Q: What are the two sequences?

A: The target is a methyltransferase from Bacillota, possibly one domain of it: MAHPALFPVQLAERLVRIFSRPGETVLDPFCGTGTALVAAQRLGRRAVGLDISAEYLALAEKRLREEGAEGYRLLLADARQLGEMLKETVGFCVTSPPYWDILNQKRTADKRERRHYGNLDEDLGLIGDYQEFLDTLVSVFRSVYGLLRPRAYCCIIVMDLRKKDCFFPLHMDLAGALKAEGFTLDDLIIWDRRREYNRLRPLGYPHVFRVNRVHEYLLIFQKR

The starting binder is an 84-residue minibinder: MNMHDQLVERVQELLREAGVDYTEKVGERRSRIIYDDNQEVTAAIMRAGKSISDNSDDPENFLVAEFSRKGGKRFVEIRLFRRS

Structure prediction before any mutation:
Amino acid sequence: MAHPALFPVQLAERLVRIFSRPGETVLDPFCGTGTALVAAQRLGRRAVGLDISAEYLALAEKRLREEGAEGYRLLLADARQLGEMLKETVGFCVTSPPYWDILNQKRTADKRERRHYGNLDEDLGLIGDYQEFLDTLVSVFRSVYGLLRPRAYCCIIVMDLRKKDCFFPLHMDLAGALKAEGFTLDDLIIWDRRREYNRLRPLGYPHVFRVNRVHEYLLIFQKR
Amino acid sequence: MNMHDQLVERVQELLREAGVDYTEKVGERRSRIIYDDNQEVTAAIMRAGKSISDNSDDPENFLVAEFSRKGGKRFVEIRLFRRS
């Protein structure tokens, strides 16, 4: 089963070209089907990708094979263990971690008769789930920090999340948490996806979420 | 049987079931299994690795897949580790 990339390879190529040098290792600890790894290989960088989904890694391997790539490694592992699995200095990390809300919606969509749209009053559970998700991300990027060479960058592509009446400003919370881990937030880039995906139409009517078009944040961190 | 041994046995089993020849060096804490690229069996190996890991309380075992090309053919090397 194929999963679409969360960002286009062209974006990954631009980031890899800007923030790394040929021969350096590009790391994606949530590599999915390998878009960042393909970008790295096309640009003469080494690539390391991790994912907990064997299915996604199999698809990533297929893509990398079709590209003729030979400078990559794929790891089926919990990314929090990166520091114990890699001895290699990482020149750039680029990734789009799984979206907590999207993952829940996909599970619901896979099982059409799930009564999940019934309200089970889980407000405290929902807040706890978000905090656990955030803590997991922080743990992963703590390991990434240790692997990065001095002055290397880490670009994290995220969007803010909404579930029910709760808004979770992930880009803010993650930026603050990673600064506490030693990262410098060097830049914030807003990726406006309206041109590529605004004409989705199923297009948002009844309109209220039409006007809440999705954009994403590129959080550019540096290990100084 | 520790998770490393379970993974080795399962990888060997999947390769035999698929009729895929392989070479190997199986150690107490580290093993390597190398075979001619076969997408279906590689996908099954990766799924099995996740399944065994999910059912284990031993987070210190790892599966790493490395892909290489020699003489126009692709080879897969499965490396399995146990830290303790």

All structures and binding effects here are model predictions, not experimental findings.

Q: Where does the binder sit?

A: Its third strand pairs with the edge of the target's sheet, at L74 and L76. Its second helix lies against the target helix bearing A54, L57, E61 and R65, and its tail reaches target E84. Each variant is compared with the parent, the best design so far.

Q: Binder R83, in the tail, forms a salt bridge with target E84. What does R83H do?

A: Predicted affinity is about the same. Histidine hydrogen-bonds to E84 instead, which suggests the salt bridge is dispensable.

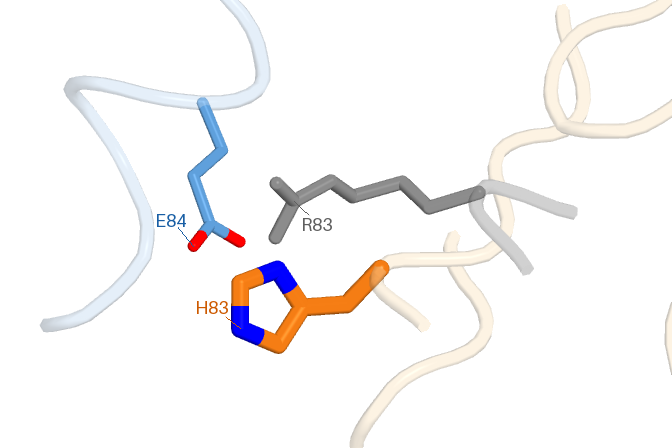
R83H beside target E84, with the old side chain gray, the new one orange and target residues blue. Dashes in these pictures mark polar contacts in a single prediction; only those that persist from model to model count as bonds in the text.

Q: And R83K, replacing that same salt-bridging arginine?

A: The modelled interaction hardly changes. Lysine lies against target E84 and keeps the salt bridge, as its positive charge allows. The parent retains R83.

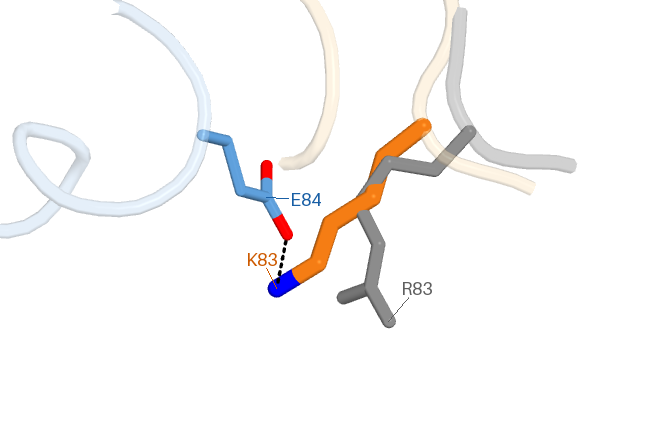
R83K near target E84, with the old binder laid onto the new pose.

Q: Binder F67, on the third strand, rests against target E61, Y72 and L74. What about F67K?

A: It is predicted to diminish binding. The variant has no reliable placement on the target. A flexible, charged chain probably covers this partly nonpolar patch less well than a ring.

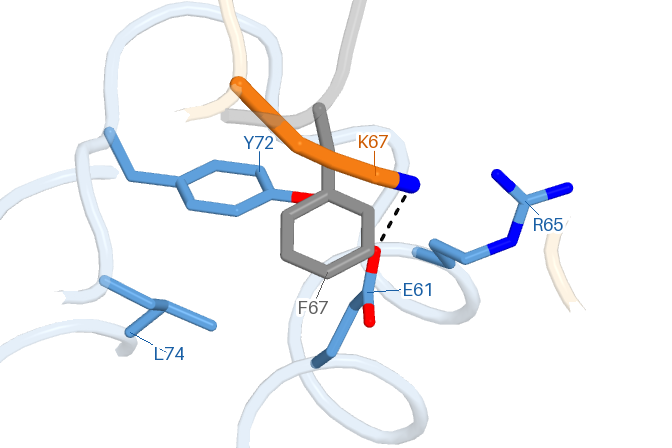
F67K with target E61, R65, Y72 and L74.

Q: What if F67N replaces the ring on that patch?

A: Predicted affinity decreases, and the pose is again uncertain. Asparagine is neutral, so the likely common cause is the loss of a large hydrophobic surface.

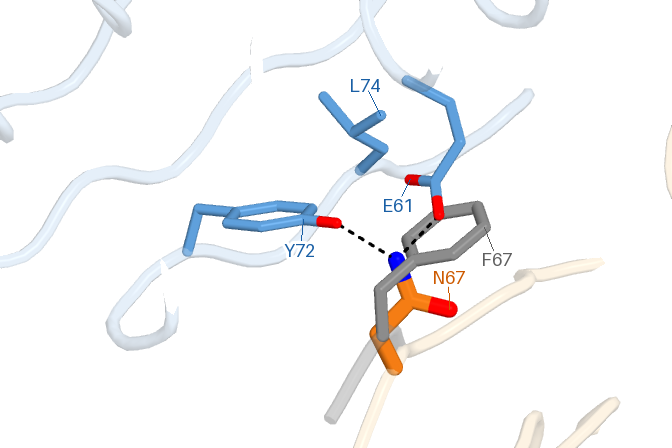
F67N with target E61, Y72 and L74.

Q: Binder D37, in a loop, forms a salt bridge with target R65 but sits near the like charge of target E61. How does D37R fare?

A: The predicted effect is negative, with no dependable pose. Reversing the charge may simply exchange repulsion from E61 for repulsion from R65.

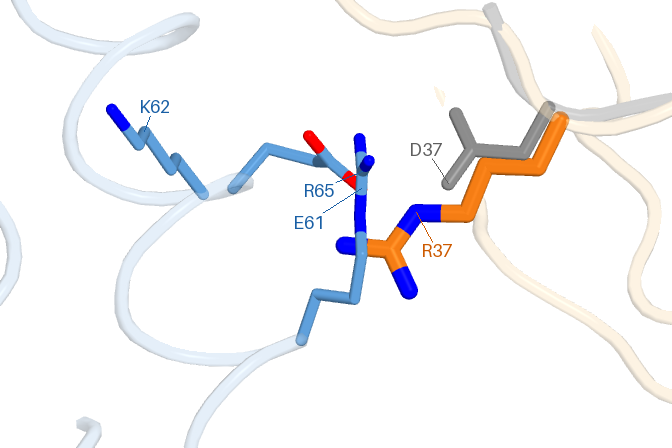
D37R laid onto the parent's pose, with target E61, K62 and R65.

Q: And D37Q, between the same two target charges?

A: Predicted affinity is much higher. Glutamine hydrogen-bonds to target E61. Elsewhere, binder F67 gains a backbone hydrogen bond with target Y72, and binder R74 no longer sits close to the like charge of target R65. A neutral amide plausibly suits this spot because it can bond without repelling either neighbor. This variant becomes the parent.

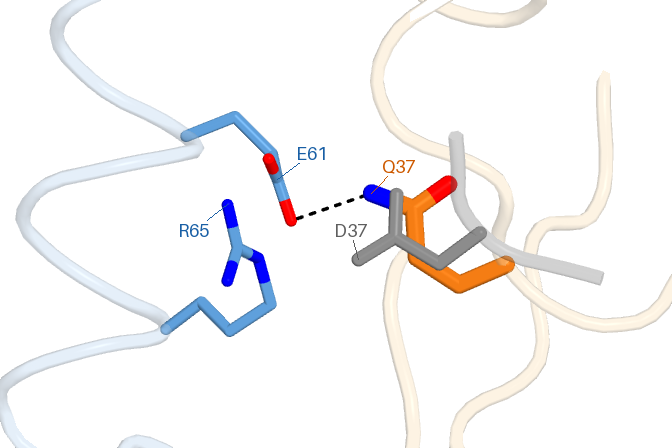
D37Q with target E61 and R65.

Q: Binder E66, on the third strand, lies against target R73. What happens with E66W?

A: The modelled interaction gets much weaker, and no convincing pose emerges. Tryptophan removes a charge that complements the arginine, and its bulk may also crowd the paired strands.

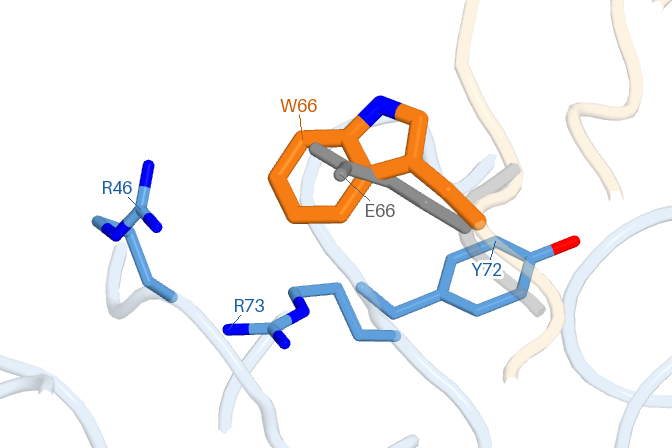
E66W with target R46, Y72 and R73.

Q: Binder R74, on the fourth strand, touches target R65 and hydrogen-bonds to the backbone of target A69. What does R74M do?

A: It is predicted to boost binding greatly. Methionine settles against target E61, and the pose shifts. Binder Q37 gains contact with target R65, binder T42 with E61, and binder M46 with A58. Binder K50 leaves target A54, while binder L63 loses its contact and backbone bond with target L76.

Replacing a charge beside target R65 with a nonpolar chain may let the binder seat better against the helix, though the gain could be spread across the rearranged interface. The parent now carries D37Q and R74M.

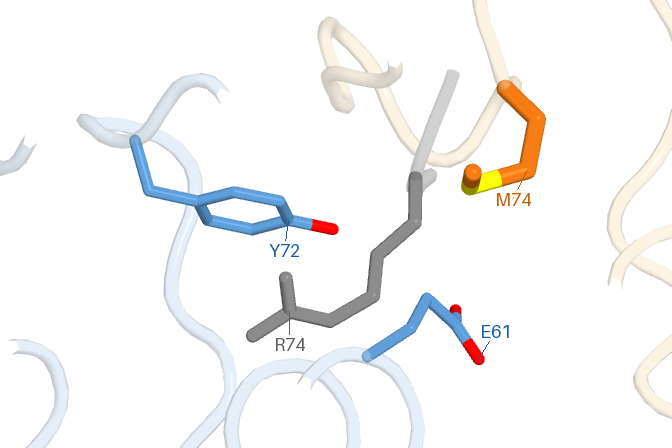
R74M with target E61 and Y72, the old binder laid onto the new pose.

Q: Binder R79, also on the fourth strand, only grazes target M85. What about R79Y?

A: Predicted affinity stays roughly level. Tyrosine makes no lasting contact with the target, so this position seems to contribute little. The substitution is not kept.

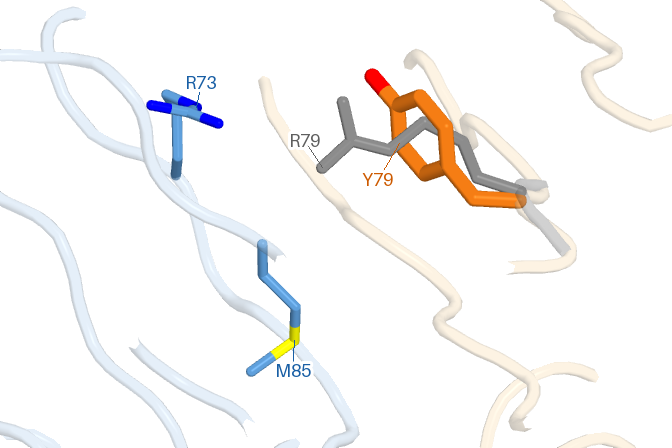
R79Y with target R73 and M85.

Q: Binder M46, on the second helix, nestles against target A54, L57 and A58. How does M46E fare?

A: Predicted affinity is far lower, and the binder's placement becomes uncertain. Those target residues are nonpolar, so a carboxylate would probably lose its surrounding water without gaining a partner.

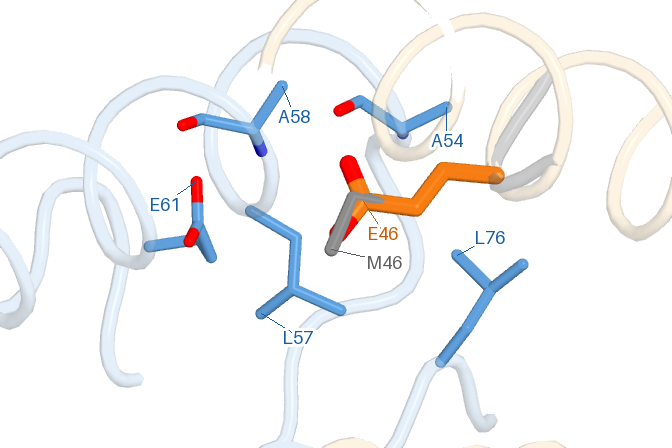
M46E laid onto the parent's pose, with target A54, L57, A58, E61 and L76.

Q: Binder S84, at the chain's end, hydrogen-bonds to target E84 through both backbone and side chain. What does S84V change?

A: The predicted effect is about neutral. Valine rests against E84 without those bonds, suggesting they add little at this exposed end. Serine stays.

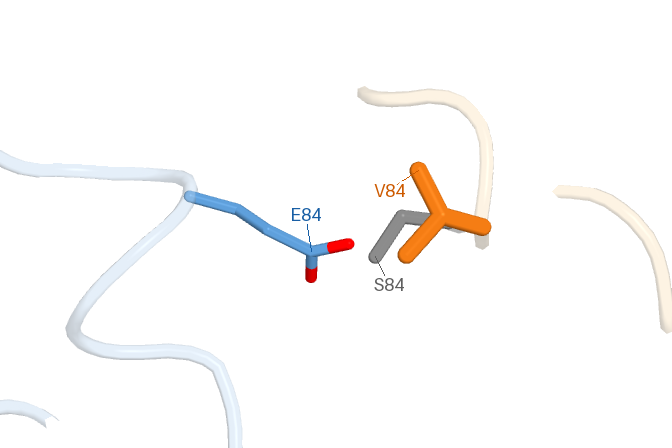
S84V with target E84.

Q: What about M46K, at the methionine facing target A54, L57 and A58?

A: Predicted affinity decreases sharply, with no trustworthy pose. Since both charges fare badly here, the patch appears to need a hydrophobic partner.

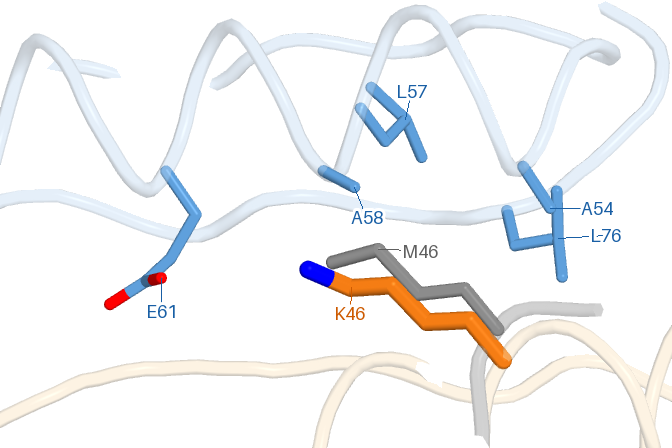
M46K with target A54, L57, A58, E61 and L76.

Q: Binder M74 lies against target E61. What happens with M74Q?

A: The modelled interaction gets far weaker. Glutamine still touches E61, so the contacts alone do not explain it. Methionine outperforms both arginine and the similarly sized glutamine, suggesting that nonpolar character matters here, beyond merely lacking a charge.

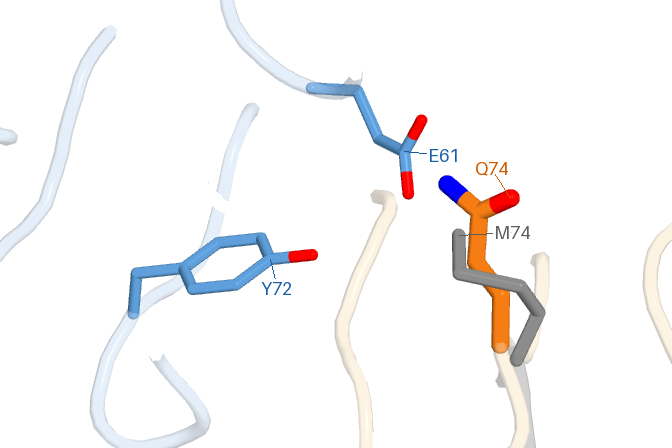
M74Q with target E61 and Y72.

Q: Binder V64, on the third strand, touches target L75, A77 and M85. And V64E?

A: Predicted affinity barely moves. Glutamate keeps contact with L75 and M85 but loses A77. Its carbon atoms may supply the packing while its charge points toward water. The parent keeps valine.

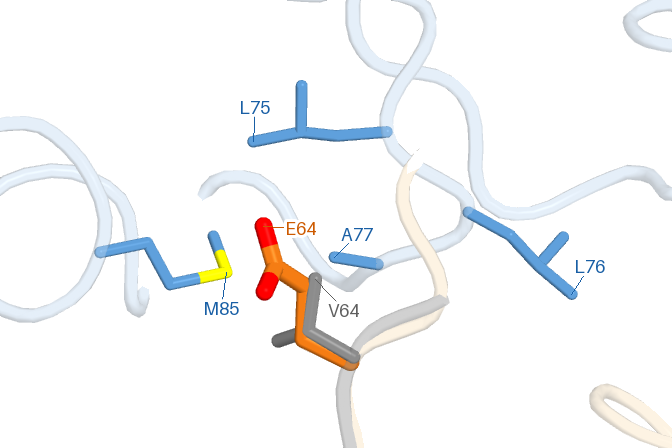
V64E with target L75, L76, A77 and M85.

Q: Binder G71, in a loop, makes a backbone hydrogen bond to target E70. What does G71H do?

A: The modelled interaction is much the same. Histidine preserves the bond, probably because it relies only on the backbone. Glycine is retained.

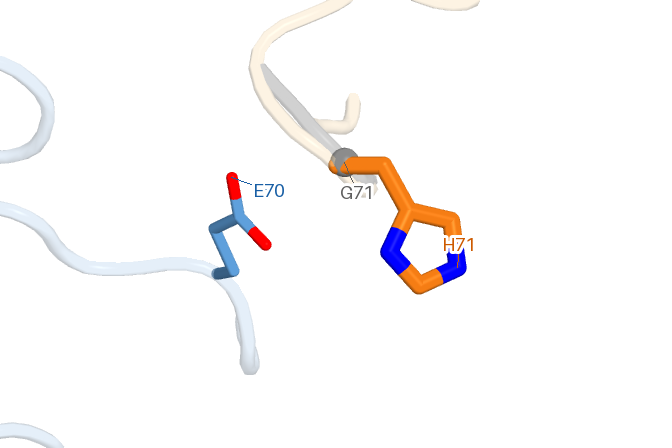
G71H with target E70.

Q: Which design comes out best overall?

A: The one carrying D37Q and R74M, with a confidently modelled interface and much higher predicted affinity than the start: MNMHDQLVERVQELLREAGVDYTEKVGERRSRIIYDQNQEVTAAIMRAGKSISDNSDDPENFLVAEFSRKGGKMFVEIRLFRRS

Its strand pairing has slid by two residues. Binder A65 and F67 now bond to the backbones of target L76 and L74, respectively, in place of binder L63 and A65.

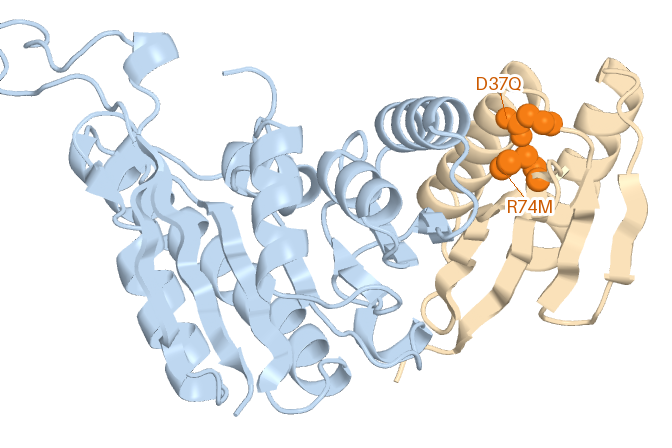
The final complex, with the target pale blue, the binder pale orange and side chains that differ from the start as orange spheres.

Q: What does this target want from a binder?

A: The predictions favor a strand paired with the target's sheet edge, supported by hydrophobic side chains. They favor methionine at binder position 46, against target A54, L57 and A58, and at binder position 74, against target E61. Binder position 37 does best with neutral glutamine between target E61 and R65. Glutamate at binder position 66 complements target R73, and phenylalanine is preferred at 67, though it was tested only before the pose shifted.

On the binder, the predictions argue against either charge at 37 or 46, arginine or glutamine at 74, tryptophan at 66, and lysine or asparagine at 67. Positions 64, 71, 79, 83 and 84 tolerate the substitutions tried, with no clear predicted gain.